Biochemist: The target is a Burkholderiaceae acid phosphatase of HAD superfamily subfamily IIIB.

Target sequence: MKVIFLDIDGVLNSRRTCIAHNGYPHGFTPDQMKMFDHAAIGLVRDVCRGSGAVIVLSSSWRTLHAAEEVAEALDLPVIDRTPSLAGNRGQEIAAWLAEHPSVQVYAIVDDNSDMLESQRAHFVQTSEEEGLSYSDYVAIKRILNGEDAGHSRKALFWEEA

Starting minibinder: MERDFDLFLEYFDDALDRGVSPELAAYLFLKQFFDMARTDGFSDAEFRWFFRRFYEKYRRYFR

Predicted starting complex, target first:
């Protein structure tokens, strides 16, 4: 199984889309759906379709929205959410992976550098300014093909718990 | 390259279908197109060729 751990804020929306749409989305009403970066969503959908990867939400949105709701609204293969733990997002991702040993390869897509050092090669850090870019999409594809193509724009990593 | 550009055109169409104005959709599209051009190292001729394809397909929104 191939997995993308996907954030929403700073990935599928951004300061750029906020300026363009005069706001950030916080749900999936028709007016809010306009505020997403649909090119970014499309790039994620394309890489999932081409690689067979599924999505596990690592976003703070996962506390208010079920995986099925997000999957339907964004037309993405969202199957689950990471657990909410005291600690960092990298620890939440690691906890999910520990319960899913069938994962062959994974990528992490997030604008925040709140990850574990062991996750560096898997981490595609987006810019909160721009969201998911084409170069990020290329990196995700390479990671899902087994390459160590991760990159971090802010190098703040935590040790594994 | 040509396949990934065609995906961006599909995303532009999707934005229009959702009621995003052509001007805002174009603003968002151009960022991703420039990122692609930079990442893939477009020649000047390639840049103009792809941009012309965008214009010819969507000119009705910009006249």
């Amino acid at each position: 199984m191939k997995v993308i751990f996907l954030d929403i804020d700073g990935v599928l929306n951004s300061r750029r889309t906020c300026i363009a749409h005069n706001g950030y989305p916080h749900g999936f009403t028709p007016d809010q759906m306009k505020m997403f970066d649909h090119a970014a969503i499309g790039l994620v959908r394309d890489v999932c379709r081409g690689s067979g990867a599924v999505i596990v939400l690592s976003s703070s949105w996962r506390t208010l929205h079920a995986a099925e709701e997000v999957a339907e609204a964004l037309d993405l293969p969202v199957i689950d959410r990471t657990p909410s733990l005291a600690g960092n997002r990298g620890q939440e991702i690691a906890a999910w992976l520990a319960e899913h040993p069938s994962v062959q390869v994974y990528a992490i897509v997030d604008d925040n550098s709140d990850m574990l050092e062991s996750q560096r090669a898997h981490f595609v850090q987006t810019s909160e300014e721009e969201g998911l870019s084409y170069s990020d999409y290329v990196a995700i594809k390479r990671i899902l093909n087994g390459e160590d193509a991760g990159h971090s724009r802010k190098a703040l990593f935590w040790e594994e718990a | 390259m040509e396949r990934d550009f065609d995906l961006f055109l599909e995303y532009f169409d999707d934005a229009l279908d959702r009621g995003v104005s052509p001007e805002l959709a174009a603003y968002l599209f151009l960022k991703q197109f420039f990122d692609m051009a930079r990442t893939d190292g477009f020649s000047d001729a390639e840049f103009r060729w792809f941009f012309r394809r965008f214009y010819e397909k969507y000119r009705r929104y910009f006249r």

Structural biologist: All structures and binding changes here are computed, and none is confirmed by measurement.

Biochemist: Would Leu28→Phe, in the binder's second helix, count as affinity maturation?

Structural biologist: No, predicted affinity stays flat. Leucine rests against the target's Thr17 and His21. Phenylalanine keeps Thr17 and trades His21 for Arg16 and Ala20, while binder Tyr27 loses that alanine. The exchange seems even, so the starting design remains the running best.

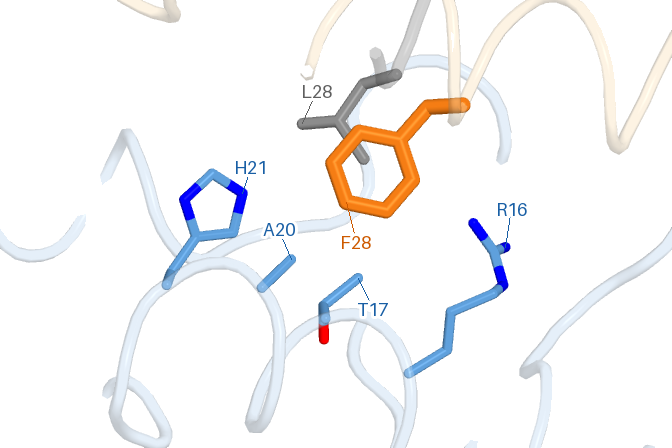
Leu28→Phe near target Arg16, Thr17, Ala20 and His21, with the old side chain gray, the new one orange and target residues blue. Dashes in these pictures mark polar contacts in a single prediction; the discussion ignores those that don't recur across predictions.

Biochemist: Is Leu28→Lys likely to gain or lose affinity?

Structural biologist: It is predicted to lose affinity, and leucine stays. The mutant cannot be placed reliably, so its contacts are unknown. A positive charge may be unwelcome where leucine meets target Thr17 and His21, close to Arg16.

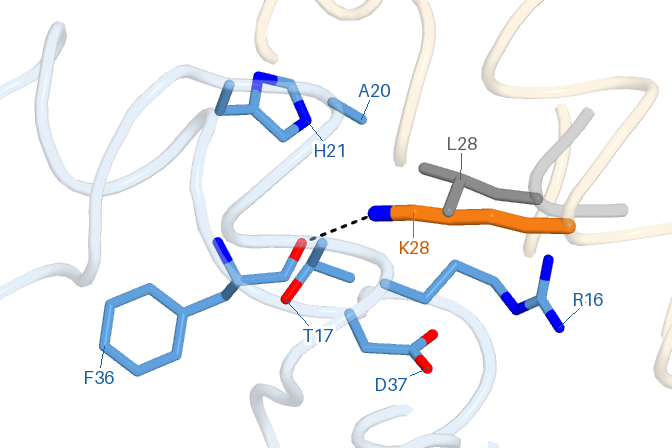
Leu28→Lys with target Arg16, Thr17, His21 and Asp37.

Biochemist: Would Arg18→Val + Gly19→Ala bind better or worse than the running best?

Structural biologist: Worse, by prediction, so both are dropped. Binder Arg18 ends the first helix against target His38, and Gly19, in the following loop, grazes target Lys34. The mutant has no dependable pose. Valine may lack reach, or the turn may need glycine's flexibility, but the two cannot be separated.

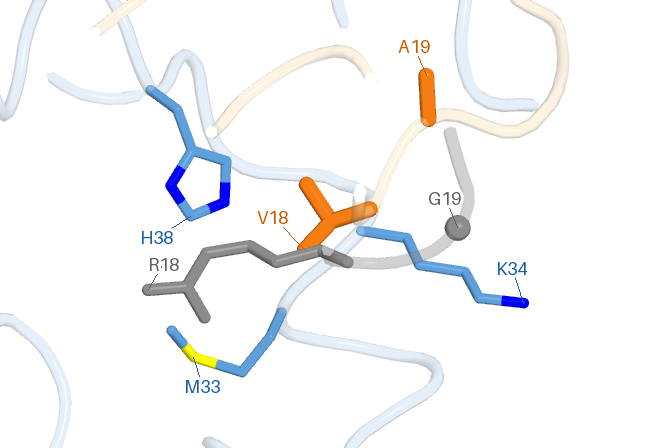
Arg18→Val + Gly19→Ala with target Met33, Lys34 and His38.

Biochemist: Does Asp35→Thr leave binding intact?

Structural biologist: No, it is predicted to impair binding and is set aside. This second-helix aspartate only brushes target Ser133 and Tyr134, and the mutant's placement is uncertain, so contacts explain little. Threonine branches close to the backbone, which may suit this helical position poorly.

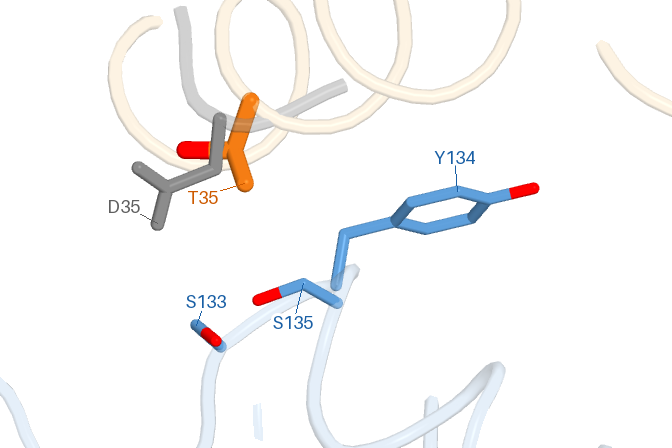
Asp35→Thr with target Ser133, Tyr134 and Ser135.

Biochemist: Would Arg18→His mature affinity?

Structural biologist: Yes, in the predictions, and it becomes the running best. Arginine meets only target His38, whereas histidine also lies against Met33 and Lys34. Binder Ala15 gains contact with target His38, and binder Leu28 gains a backbone hydrogen bond with target Arg16. A compact, mostly neutral ring plausibly fits beside a lysine better than a long cation does.

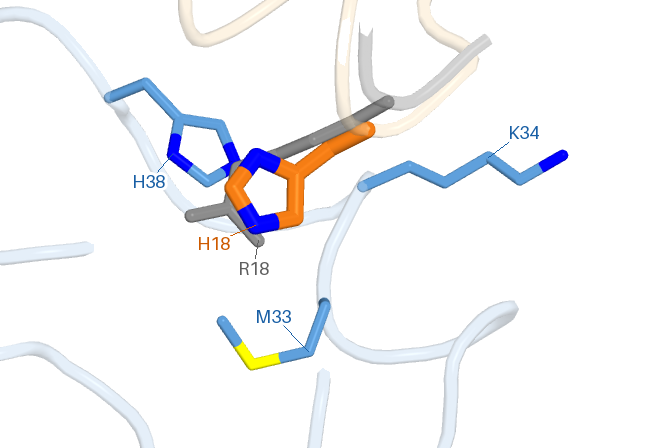
Arg18→His with target Met33, Lys34 and His38.

Biochemist: Should Leu24→Glu gain or lose affinity?

Structural biologist: It is expected to gain, and it is carried forward. Early in the second helix, leucine contacts target Ala20 and His21; glutamate instead forms a salt bridge with Arg16. Binder Tyr27 and Leu28 lose backbone hydrogen bonds with that arginine, Leu28 shifts from target Thr17 to Asp37, and binder Gln32 reaches target Leu43. The charge pairing probably helps, though the wider rearrangement may contribute.

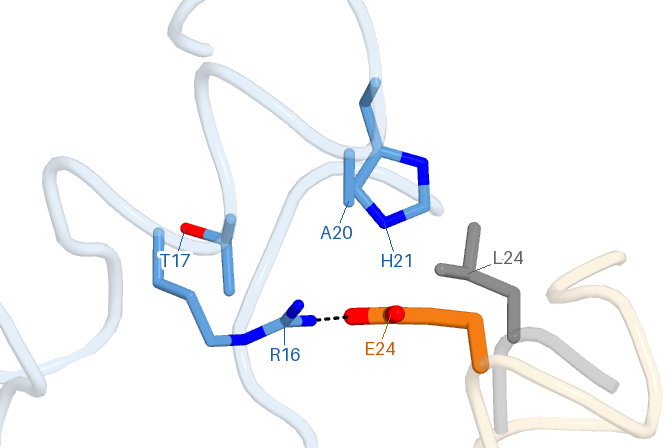
Leu24→Glu with target Arg16, Thr17, Ala20 and His21.

Biochemist: How does Asp14→Ser compare with the running best?

Structural biologist: Its predicted binding is worse, so aspartate stays. From the first helix, Asp14 makes a salt bridge with target Arg45. Serine, short and uncharged, only skims target His38. Losing the ion pair is the likely cost.

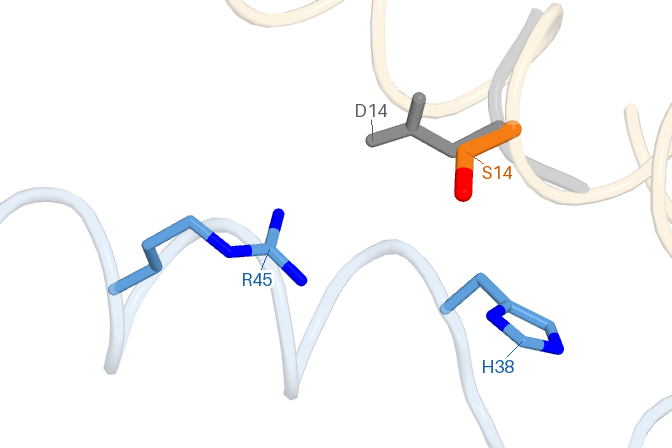
Asp14→Ser with target His38 and Arg45.

Biochemist: Does binding hold up with Leu28→Tyr?

Structural biologist: No, modelled binding suffers, and leucine is retained. Tyrosine keeps leucine's contact with target Asp37 and adds Arg16 and Thr17. Binder Arg3 also gains a salt bridge with target Asp46, and binder Lys31 meets target Glu130. These additions don't explain the loss, a reminder that a busier interface need not be a better one.

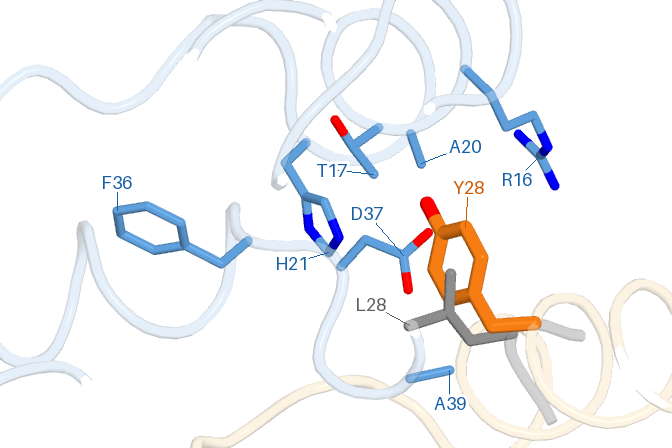
Leu28→Tyr with target Arg16, Thr17 and Asp37.

Biochemist: Is Val20→Trp an affinity-maturing substitution?

Structural biologist: No, it erodes predicted affinity severely and is discarded. Valine sits in the loop between the binder's helices, against target Lys34. No trustworthy pose emerges with tryptophan; its large double ring may crowd the target or distort the turn.

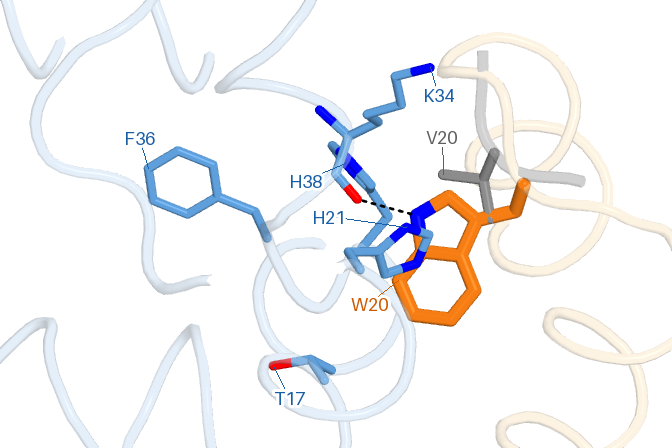
Val20→Trp with target His21, Lys34 and His38.

Biochemist: Is affinity likely to rise or fall with Met36→Ile?

Structural biologist: It is predicted to fall, so methionine stays. Both side chains touch target Tyr134 from the second helix. With isoleucine, however, binder Phe8 loses target Leu43 and Tyr134, and binder Leu28 loses target Asp37, although binder Lys31 gains target Glu130. A stiffer, branched residue may disturb how its neighbours sit.

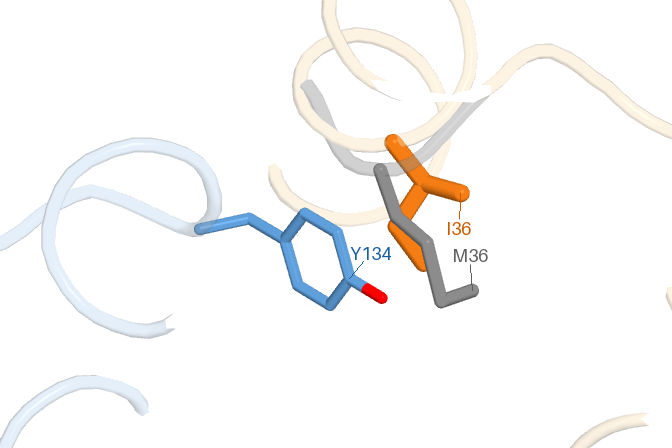
Met36→Ile with target Tyr134.

Biochemist: Would His18→Ser + Tyr27→Thr bind better or worse?

Structural biologist: Worse than the running best, as computed, and neither is kept. Serine preserves histidine's contacts with target Met33 and His38, but threonine, in the second helix, hardly reaches target Arg16, where tyrosine rests. Binder Lys31 picks up that arginine, while binder Phe8 and Leu28 lose target Leu43 and Asp37, respectively. Both side chains shrink, and either could be responsible.

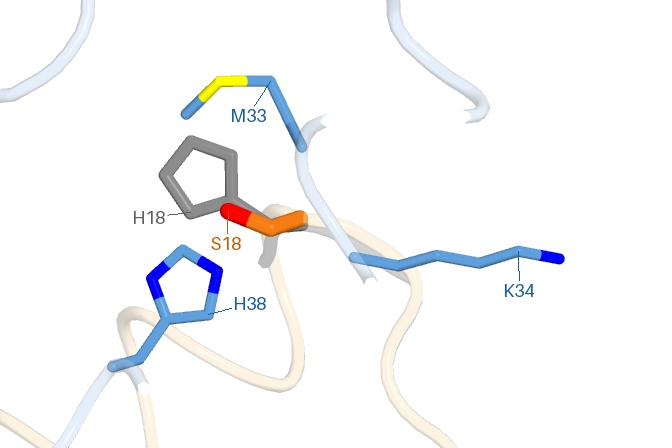
His18→Ser with target Met33, Lys34 and His38.

Biochemist: Does Tyr11→Thr leave binding intact?

Structural biologist: Yes, and it is predicted to improve it, giving a new running best. This first-helix tyrosine covers target Ala39, Gly42 and Leu43 and hydrogen-bonds to the Gly42 backbone. Threonine keeps only the Ala39 and Gly42 contacts, while binder Arg3 regains its salt bridge with target Asp46. Perhaps a smaller side chain lets the helix settle more comfortably over those small target residues.

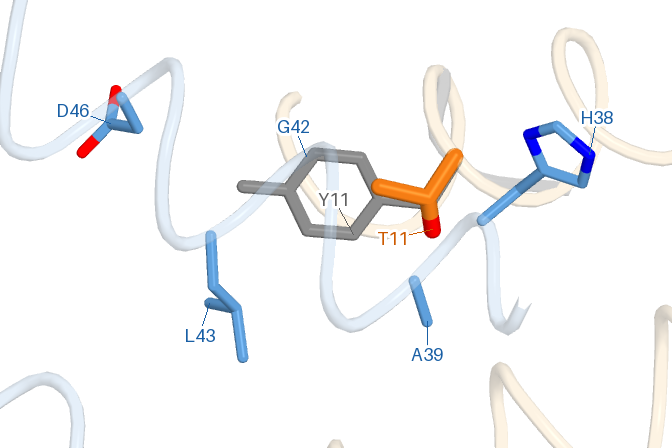
Tyr11→Thr with target Ala39, Gly42, Leu43 and Asp46.

Biochemist: Would Met36→Leu count as maturation?

Structural biologist: No, computed affinity declines, and methionine remains. Leucine also meets target Tyr134, but around that ring binder Asp4 gains contact and binder Asp40 loses some. This exchange doesn't clearly account for the result; methionine's unbranched chain may simply fit better.

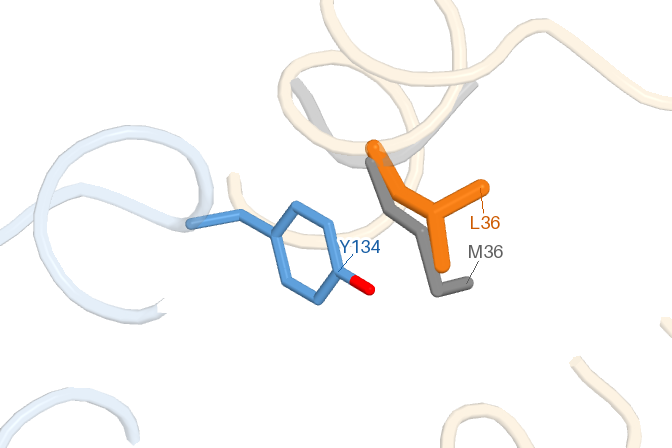
Met36→Leu with target Tyr134.

Biochemist: Is Met36→Phe likely to gain or lose affinity?

Structural biologist: It is predicted to lose, and is not adopted. Contact with target Tyr134 persists, and binder Asp4 gains it too. Farther off, binder Glu24 trades its salt bridge with target Arg16 for contact with Ala20, and binder Val20 meets target His21. Binder Leu28 and Gln32 lose target Asp37 and Leu43, respectively. The rigid ring seems to shift the whole helix.

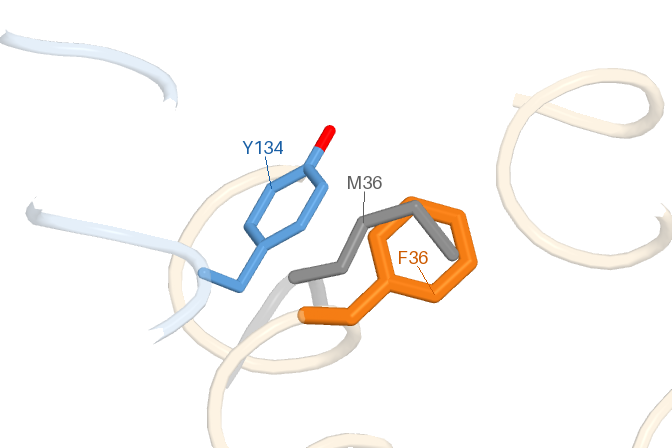
Met36→Phe with target Tyr134.

Biochemist: Would Asp35→Ser do better or worse than the running best?

Structural biologist: Neither; predicted binding is about the same, and aspartate stays. By now Asp35 lies against target Tyr134 and hydrogen-bonds to the backbone of Tyr134 and Ser135. Serine makes only glancing contact with those and Ser133, so the bonds appear dispensable. Threonine's earlier loss may reflect shape more than missing charge, although that was in a different design.

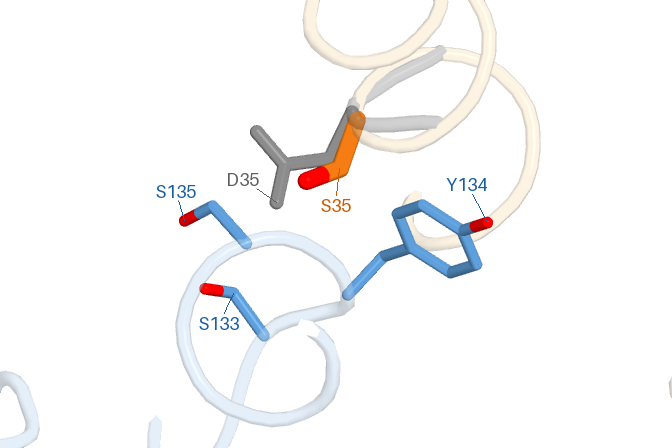
Asp35→Ser with target Ser133, Tyr134 and Ser135.

Biochemist: Does Phe8→Leu + Asp40→His preserve binding?

Structural biologist: Yes, with a predicted improvement, and both are carried forward. In the first helix, phenylalanine leans on target Tyr134, whereas leucine only brushes target Leu43. In the second, histidine keeps aspartate's hydrogen bond and close contact with Tyr134. Binder Asp4 gains contact with target Tyr134 and a hydrogen bond to Tyr137, and binder Lys31 meets target Glu130. The fit around Tyr134 may be better, but neither substitution can be credited alone.

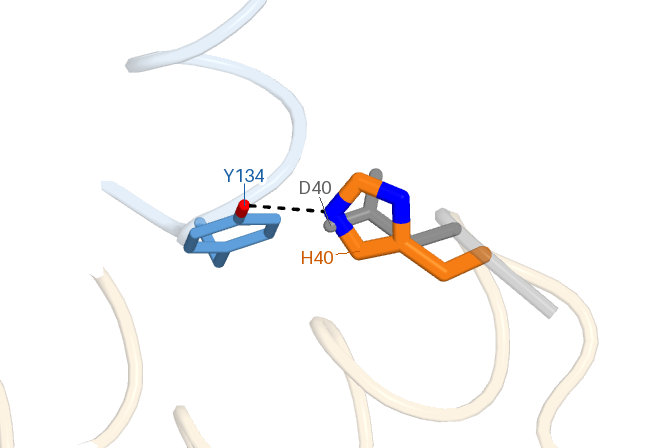
Asp40→His with target Tyr134.

Biochemist: In this background, would Met36→Ile mature affinity?

Structural biologist: No, predicted affinity drops sharply, and methionine stays. Isoleucine still touches target Tyr134, but binder Asp4 loses its bond to target Tyr137, and binder Leu28 leaves target Asp37. Binder Glu24 gives up its salt bridge with target Arg16 for contact with Ala20 and a hydrogen bond to His21, which binder Val20 also meets. As with phenylalanine, a local change appears to unseat distant contacts.

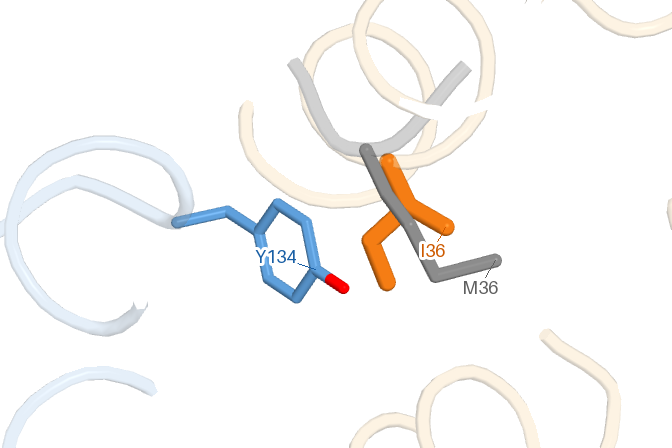
Met36→Ile with target Tyr134.

Biochemist: Which design comes out best overall?

Structural biologist: The one carrying Phe8→Leu + Tyr11→Thr + Arg18→His + Leu24→Glu + Asp40→His. It is predicted to bind far better than the start, with a confidently modelled interface.

Final sequence: MERDFDLLLETFDDALDHGVSPEEAAYLFLKQFFDMARTHGFSDAEFRWFFRRFYEKYRRYFR

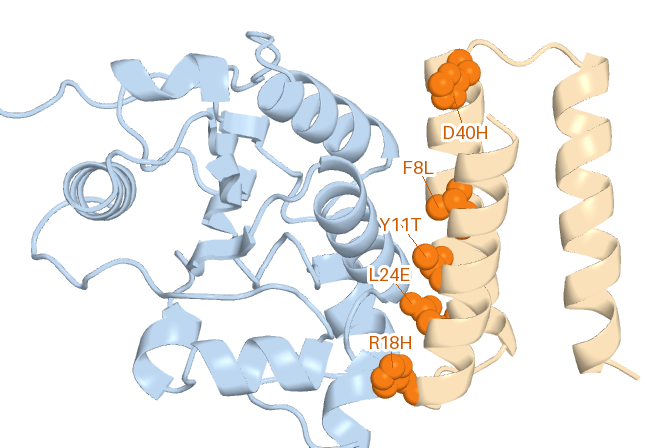
The whole final complex, with the target pale blue, the binder pale orange and side chains that differ from the start as orange spheres.

Biochemist: What does this target want from a binder?

Structural biologist: The predictions favor surrounding target Tyr134 with binder Asp4, Gln32, Asp35, Met36, Thr39 and His40. Flexible methionine is preferred at 36, while 35 also accepts serine. Leu8 and His40 are supported only as a pair.

They also favor acids at binder positions 14 and 24, facing target Arg45 and Arg16. Binder Arg3 and Lys31 pair with target Asp46 and Asp37, though neither is varied here. Elsewhere, modest size does well: threonine at 11 over target Ala39 and Gly42, histidine at 18 against target Met33 and His38, valine at 20 and leucine at 28.

In the binder, the predictions argue against tryptophan at 20, lysine or tyrosine at 28, serine at 14, threonine at 35, and isoleucine, leucine or phenylalanine at 36. Overall, they favor matched charges and side chains that fit over added bulk.